# Fitting a minibinder to a PadR domain

A tyrosine sits on a helix of our target, with a proline one turn before it and an arginine next door. The target is a Eubacteriales protein containing the N-terminal domain of the transcription regulator PadR, and the design is a 66-residue minibinder.

Target sequence: MSTVNLLILGVLMEQPMNAYEMQKVMDSRYIKRWTKISTPSIYRNLVTLCDRGYIDGEVVKEGEMPQKTIYTINEKGKDYFFDLMEKCIDKPETVYLPFTAFIANIEKLDDATGKAMLDRLYQTFFDKAHRLEAVAKAPLVYQGTSVIDLNRRMYLLFCDWIKEFKENYYG

Starting binder: GPNYNPEQFDRLKAELRRLKAMAAEAEGDEDAQERIQARVDKAVLDFGASNDSMQAGRAFKKFLDE

A model of the two together, with the target as the first chain:
């Protein structure tokens, strides 16, 4: 299931727009803070969605202004959007936390090194949570800020767990 | 000619190759990776602001698929 396509189609459900406007909308909603999406991927996937017949591209040129391609979601694209919405929640994937591989091997480090690395990991997650604090209060619709806050709470949970693990493991 | 500025596109491609090399050298440095990704995003956004044709989009997709 393509998260990038789901997000692009969702924005086009609201109004037609070009790729530049799409990027600005996604930036204003802080989409990149909670999903792995890049400006190149937006441009690439708009082309692919158009080639597959889910969106229509209309070239617009006005006087001396640069040419623009305005994308509009069509009926096939709307059907695909709702299919992706269903697939997104059908069988949520297992969440894996790569830092737990470090934890599983911590006994191979001397205590001073292990403690120092846990402190660095704690600080990394704390900084991630802190950077999301202001963004979680941005003037967005509730579901937008709520998803950002979910990510902030996740990093704080990791902080709490690391602190407890360090205390229990090293005594 | 093409419905996009080829000199601007050549400059974009060169910049993206440089940024990709920088990202590879910064493996494991998430703050550096984030800053490099922001530069990638800005470079593509700036190109797209003036080169918003289907021909530009297809050329760019072809470059990304290389």
């Amino acid at each position: 299931m393509s998260t990038v396509n789901l997000l692009i189609l969702g924005v086009l459900m609201e109004q037609p727009m070009n790729a530049y406007e799409m990027q600005k909308v996604m930036d204003s909603r802080y989409i990149k803070r909670w999903t792995k999406i890049s400006t190149p991927s937006i441009y690439r996937n708009l082309v692919t969605l158009c080639d597959r017949g889910y969106i229509d591209g209309e070239v617009v040129k006005e006087g001396e202004m640069p040419q623009k391609t305005i994308y509009t979601i069509n009926e096939k694209g709307k059907d695909y959007f709702f299919d992706l919405m269903e697939k997104c929640i059908d069988k949520p994937e297992t969440v894996y936390l790569p830092f737990t591989a470090f934890i599983a091997n911590i006994e191979k480090l001397d205590d001073a090194t292990g403690k120092a690395m846990l402190d660095r990991l704690y600080q990394t997650f704390f900084d991630k949570a802190h950077r999301l604090e202001a963004v979680a209060k941005a003037p967005l619709v509730y579901q937008g800020t709520s998803v950002i806050d979910l990510n902030r709470r996740m990093y704080l949970l990791f902080c709490d767990w690391i602190k407890e693990f360090k205390e229990n493991y090293y005594g | 000619g093409p419905n996009y500025n080829p000199e601007q596109f050549d400059r974009l491609k060169a910049e993206l190759r440089r940024l990709k090399a920088m990202a590879a050298e910064a493996e494991g440095d998430e703050d550096a990776q984030e800053r490099i990704q922001a530069r990638v995003d800005k470079a593509v956004l700036d190109f797209g602001a003036s080169n918003d044709s289907m021909q530009a989009g297809r050329a760019f997709k072809k470059f990304l698929d290389e």

That tyrosine is the target's Tyr43. The binder's second and third helices lie against it and Pro40, while the loop between them meets a target strand at Thr69.

All structures and effects here come from computer prediction, and none has been confirmed by experiment. Each candidate carries mutations in the binder and is compared with the parent sequence, the best design up to that point.

## Leu45→Ile / Leu64→Glu

The binder's Leu45 rests on target Tyr20 and Gln23, and its Leu64 on target Pro40 and Arg44. With both changed, the modelled interface deteriorates sharply, and the binder cannot be placed reliably. A charge beside the nonpolar proline may be costly, though either mutation could be responsible.

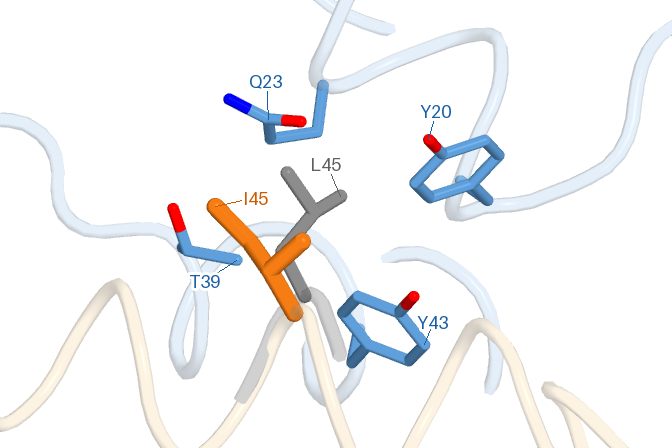
Leu45→Ile, with the old side chain gray, the new one orange, and target Tyr20, Gln23, Thr39 and Tyr43 blue. Each close-up shows one of several predicted models, with close polar atoms joined by dashes; the text goes by what most predictions agree on, which may be fewer bonds.

## Gln37→Ser / Val44→Tyr

Gln37 grazes target Ser38, while Val44 nestles among target Thr39, Pro40 and Tyr43. The predicted effect is strongly negative. No dependable complex emerges, perhaps because a tyrosine ring cannot fit a space that suits valine.

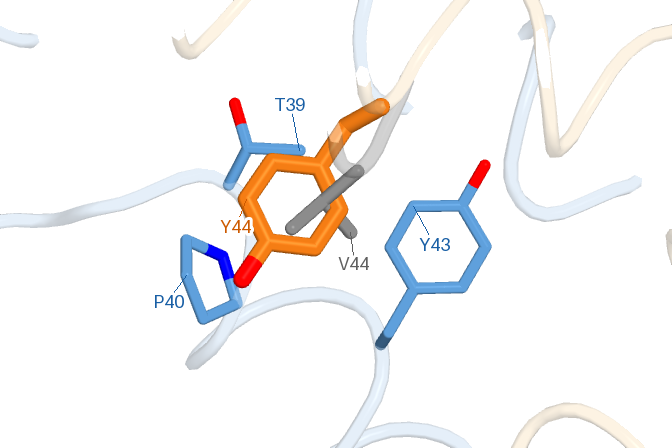
Val44→Tyr beside target Thr39, Pro40 and Tyr43.

## Glu30→Lys / Asp31→Glu / Met54→Gln

Glu30 forms a salt bridge with target Lys128, Asp31 has no steady partner, and Met54 lies against target Cys50, Thr69 and Tyr71. This candidate is inferior by the score. The bridge disappears, and Gln54 keeps only Thr69, so lost charge pairing and lost nonpolar packing may both contribute.

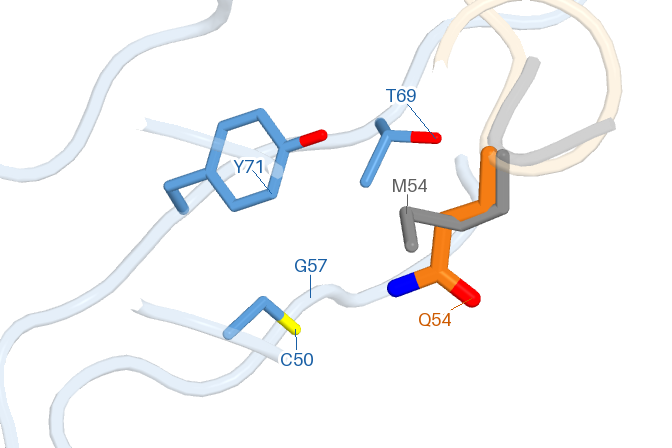
Met54→Gln near target Cys50, Thr69 and Tyr71.

## Arg58→Glu

The binder's Arg58 pairs with target Asp51. Reversing its charge is predicted to weaken binding. Two carboxylates now sit close together, and the likely explanation is that repulsion has replaced attraction.

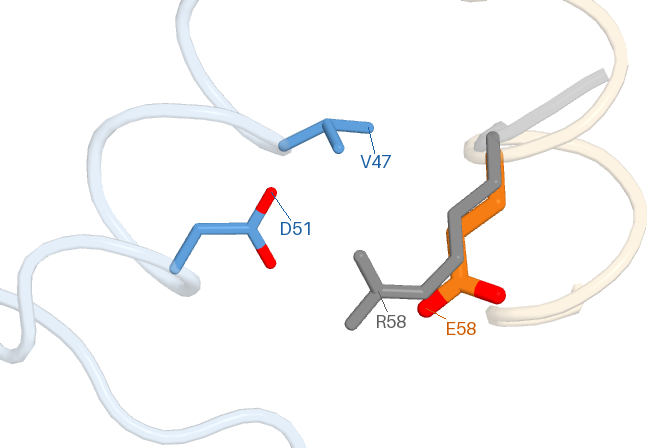
Arg58→Glu facing target Val47 and Asp51.

## Asp52→Lys / Phe60→Leu

In the binder's loop, Asp52 touches target Lys68 and hydrogen-bonds with Thr69; in its third helix, Phe60 covers target Pro40 and Tyr43. The modelled interface improves, and this becomes the parent sequence.

Lys52 keeps Lys68 and the bond between backbones at Thr69, and also reaches target Tyr20. Leu60 retains only Tyr43, while binder Arg58 gains contact with target Val47. The smaller leucine might let the helix settle differently, but we cannot credit either mutation alone.

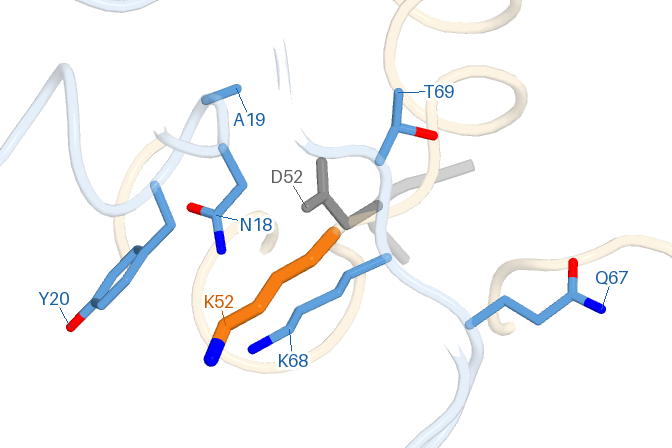
Asp52→Lys among target residues including Tyr20, Lys68 and Thr69.

## Leu64→Ile

Leu64 now lies on target Pro40, and its backbone hydrogen-bonds to target Arg44. Substituting its isomer is predicted to impair binding severely. Ile64 still touches the proline but loses the hydrogen bond. Isoleucine branches closer to the backbone, which may shift this end of the helix.

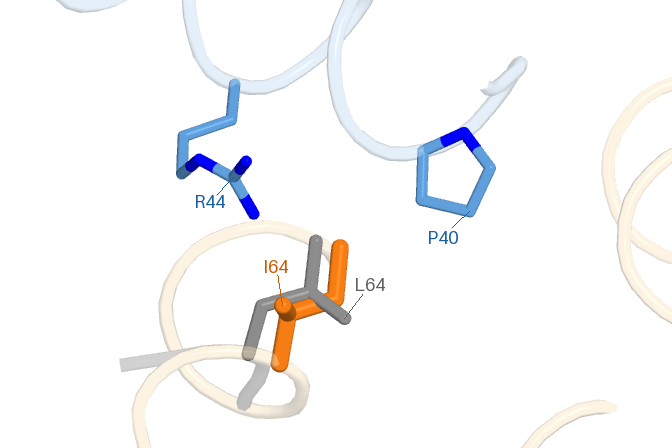
Leu64→Ile next to target Pro40 and Arg44.

## Lys61→Arg

Lys61 stretches across target Arg44 and Val47, and arginine preserves its charge. The predicted effect is large and negative, with no trustworthy placement of the binder. Shape probably matters here: the broad guanidinium group may fit poorly beside the target's own arginine.

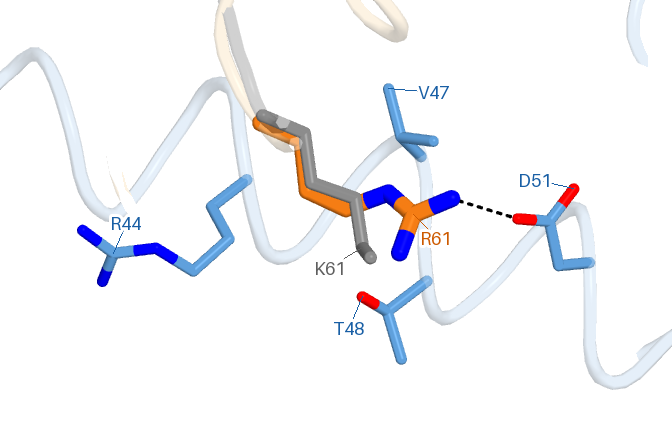
Lys61→Arg with target Arg44, Val47, Thr48 and Asp51.

## Asp41→Asn / Leu45→Gln / Asn51→Tyr

Asp41 pairs with target Lys32, touches Ser38 and Thr39, and bonds to the latter's backbone. Leu45 contacts target Tyr20 and Gln23, and Asn51 brushes target Tyr43. By the score, the candidate is far inferior. Its arrangement is too uncertain to read, although losing leucine's nonpolar surface is one plausible cost.

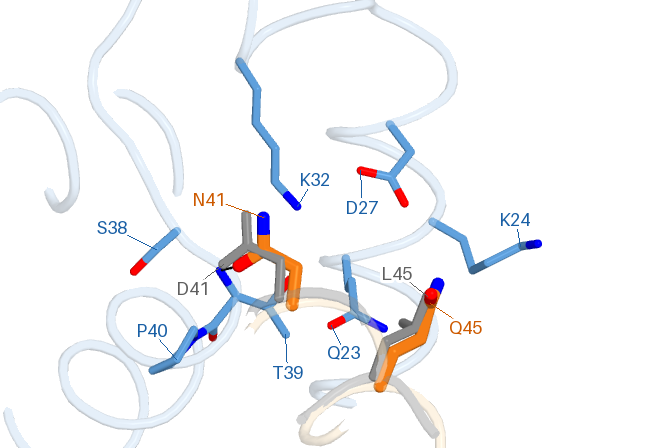
Asp41→Asn / Leu45→Gln amid target residues including Gln23, Lys32 and Thr39.

## Gly48→Phe / Ala49→Pro

Gly48 lightly meets target Tyr20 and Tyr43, and Ala49 leans on Tyr20. Together the mutations are predicted to weaken binding greatly, and no convincing complex forms. Proline may disrupt the helix, and phenylalanine may crowd the tyrosines.

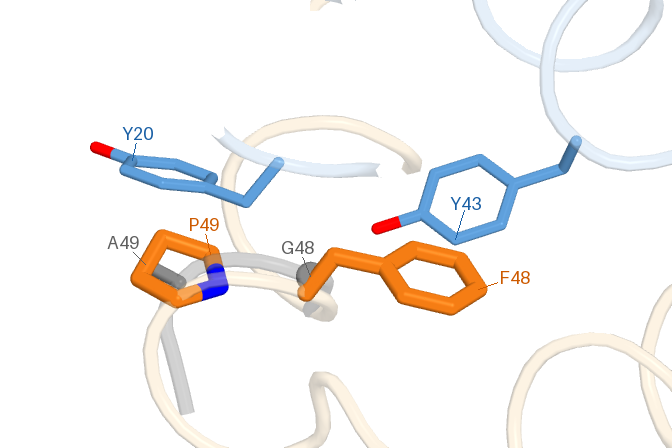
Gly48→Phe / Ala49→Pro laid onto the parent's pose, beside target Tyr20 and Tyr43.

## Asn51→Lys / Leu64→Tyr

Asn51 only skims target Tyr43, whereas Leu64 engages target Pro40 and Arg44. The modelled interface deteriorates badly, leaving the binder's position unresolved. Tyrosine may be too bulky at position 64, though the new lysine could share the blame.

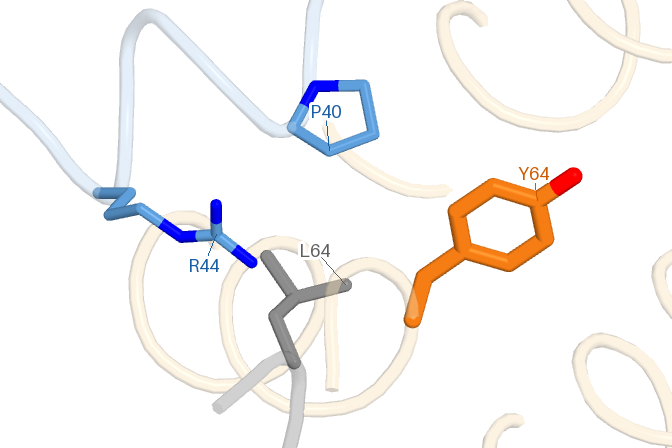
Leu64→Tyr superimposed on the parent's pose, with target Pro40 and Arg44.

## Gln37→His / Gly48→Met

Both original residues make marginal contact, Gln37 with target Ser38 and Gly48 with target Tyr20 and Tyr43. The predicted effect is heavily negative. His37 finds no stable partner, Met48 presses on Tyr43, and binder Arg58 leaves target Val47. The added bulk may wedge the proteins apart.

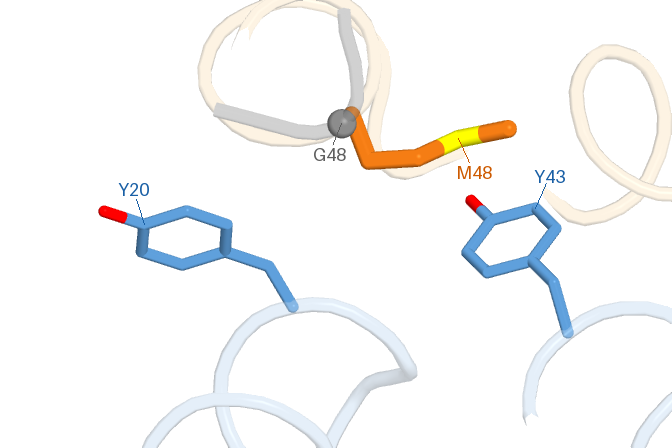
Gly48→Met against target Tyr20 and Tyr43.

## Ser50→Ala

Ser50, at the end of the binder's second helix, scarcely reaches target Pro66. Removing its hydroxyl is predicted to impair binding greatly, and the model cannot dock the binder with confidence. Target contacts do not explain this; the hydroxyl might help shape the binder's own loop.

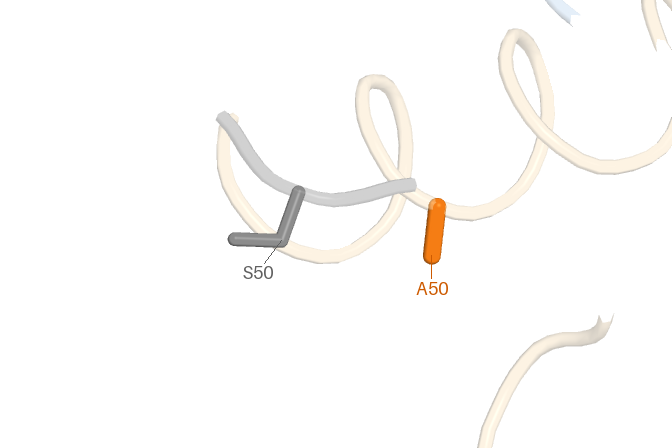
Ser50→Ala laid onto the parent's pose, with no target residue close enough to draw.

## Arg58→Glu / Asp65→Glu

Arg58 touches target Val47 and pairs with Asp51, while Asp65 pairs with target Arg44. This candidate is markedly inferior by the score and has no reliable bound structure. The repulsion suggested earlier at position 58 probably contributes.

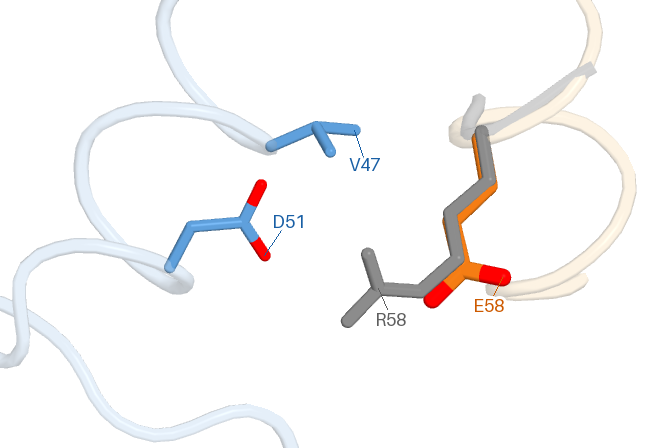
Arg58→Glu near target Val47 and Asp51.

## Asn3→Asp / Asp41→Asn / Lys52→Asp

Asn3 hydrogen-bonds to target Gln67, Asp41 engages target Lys32, Ser38 and Thr39, and Lys52 meets target Tyr20, Lys68 and Thr69. The combination is predicted to strengthen binding, and all three mutations enter the parent sequence.

Asp3 hardly touches Gln67, and Asn41 gives up the salt bridge but keeps its bond to Thr39's backbone. The restored Asp52 hydrogen-bonds with target Asn18 and Thr69. Those loop bonds may outweigh the losses, but no mutation is isolated here.

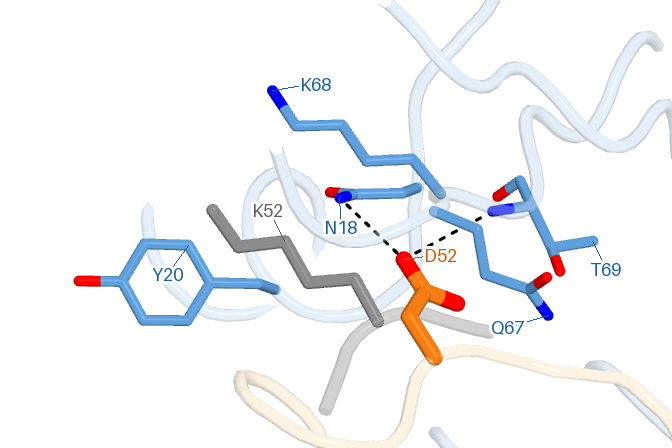
Lys52→Asp surrounded by target Asn18, Tyr20, Gln67, Lys68 and Thr69.

## Asp52→Gln / Ser53→Tyr

Asp52 holds target Asn18, Lys68 and Thr69, while Ser53 grazes target Gln67 and Thr69. The modelled interface deteriorates substantially. Gln52 adds target Tyr20, and Tyr53 lies on target Val59 and Gln67, but the side-chain bond to Thr69's backbone is gone. Aspartate's short reach may matter more than the extra packing.

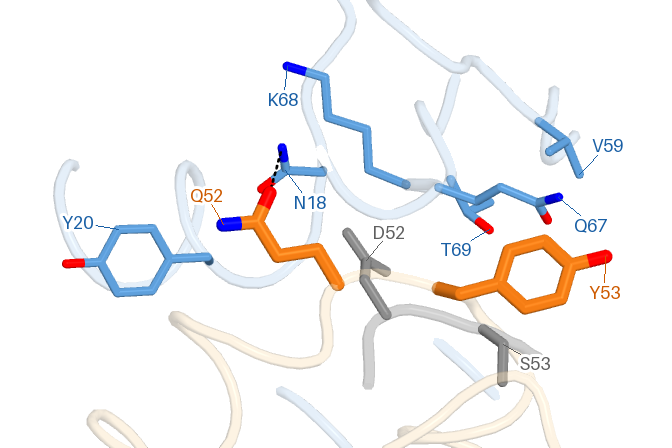
Asp52→Gln / Ser53→Tyr with target residues including Asn18, Val59, Gln67 and Thr69.

## Glu30→Tyr / Gly48→Trp / Asp65→Glu

Glu30 and Asp65 form salt bridges with target Lys128 and Arg44 respectively, and Gly48 just reaches target Tyr43. These mutations are predicted to weaken binding sharply. Trp48 contacts target Ala19 and Tyr43, but both bridges vanish, as does binder Asp52's bond to target Asn18. Crowding and lost charge pairs are both plausible causes.

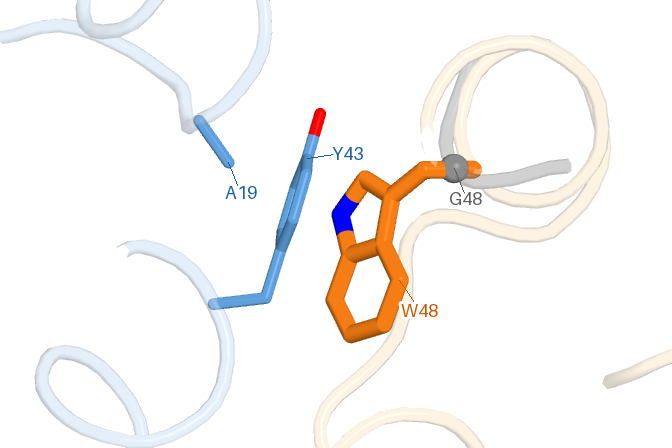
Gly48→Trp beside target Ala19 and Tyr43.

## Gly57→His

The binder's Gly57, in its third helix, makes only faint contact with target Val47. The predicted effect of histidine is positive, and it joins the parent sequence. Its ring lies against target Tyr43 and Tyr71 and hydrogen-bonds to Tyr71, while binder Asp52 and Met54 gain backbone bonds to target Thr69. Histidine appears to fill a vacant space while offering the tyrosine a polar partner.

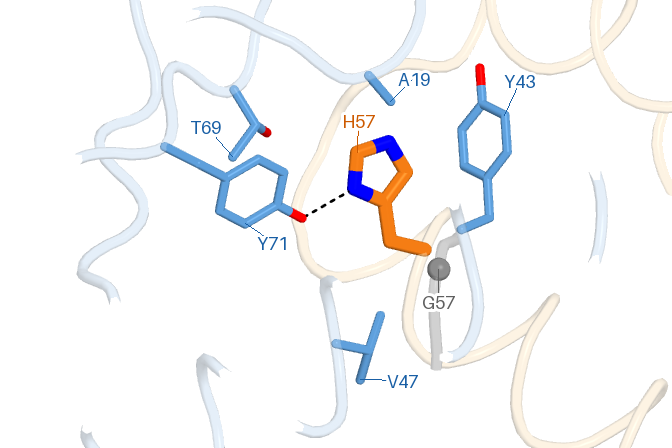
Gly57→His among target Ala19, Tyr43, Val47, Thr69 and Tyr71.

## Asn41→Asp / Leu45→Asp / His57→Phe

Asn41 bonds to target Thr39, Leu45 rests on target Tyr20 and Gln23, and His57 spans target Tyr43 and Tyr71. By the score, this candidate is inferior. Asp41 and Asp45 gain salt bridges to target Lys32 and Lys24 respectively, but Phe57 cannot hydrogen-bond to Tyr71, and the newly gained backbone bonds to Thr69 disappear. The bridges seem insufficient compensation.

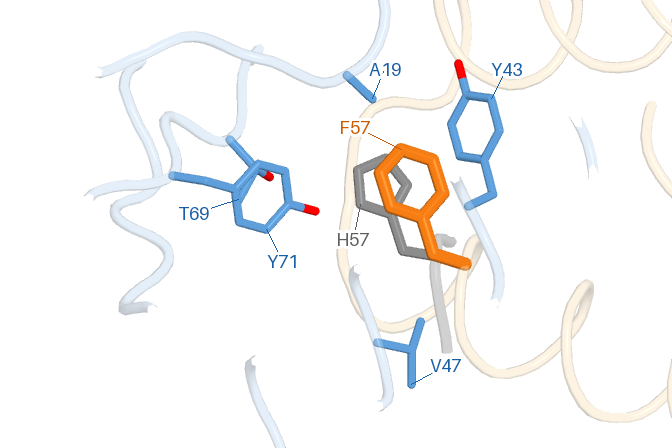
His57→Phe near target residues including Ala19, Tyr43 and Tyr71.

## Lys61→Trp

Lys61 runs along target Arg44, Val47 and Thr48. Tryptophan is predicted to impair binding severely. It touches the same residues, so the contacts offer no explanation. Since arginine also fared poorly, this position may need a slender, flexible side chain.

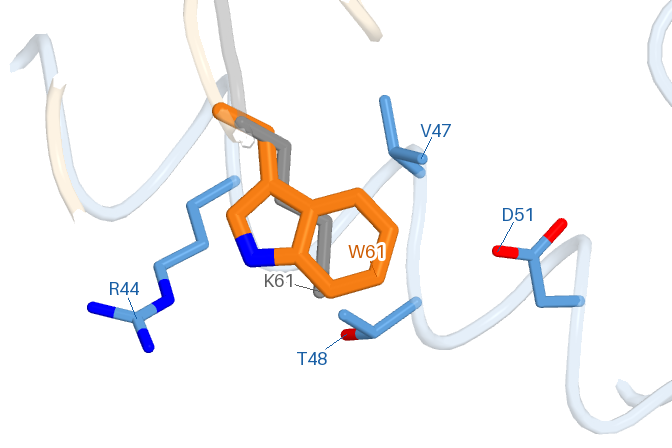
Lys61→Trp alongside target Arg44, Val47, Thr48 and Asp51.

## Asn3→Asp / Asp41→Asn / Gly57→His / Phe60→Leu

The best design is the candidate that introduced His57, and it is far superior to the start by the score. It carries these four mutations, with position 52 back at aspartate, and its interface is predicted with confidence.

Final binder: GPDYNPEQFDRLKAELRRLKAMAAEAEGDEDAQERIQARVNKAVLDFGASNDSMQAHRALKKFLDE

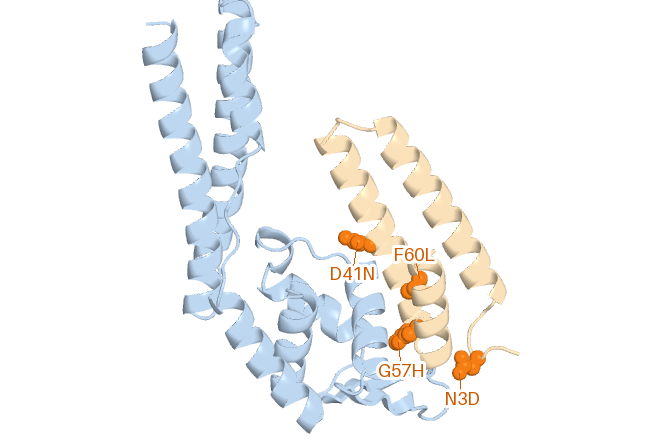
The final complex, with the target pale blue, the binder pale orange, and side chains that differ from the start as orange spheres.

## What this target wants

The predictions favor modest nonpolar side chains over the target's Pro40 and Tyr43, supplied by binder Val40, Val44, Leu60 and Leu64. Beside these, Leu45 covers target Tyr20, and Met54 covers target Cys50 and Tyr71. At binder position 57 they favor histidine, a ring that can also hydrogen-bond, and the only gain traced to a single mutation.

Around this core, the favored design uses short polar residues, Asn41 and Asp52, to bond to the target's backbone at Thr39 and Thr69. Binder Glu30, Arg58 and Asp65 complement the charges of target Lys128, Asp51 and Arg44.

The predictions argue against an acid at binder position 58 and against even the conservative replacements tried for Ser50, Lys61 and Leu64. Bulk at positions 44 and 48 also looks unfavorable, although it was tried only alongside other mutations. Across these models, extra contacts often fail to compensate when existing hydrogen bonds or charge pairs are lost.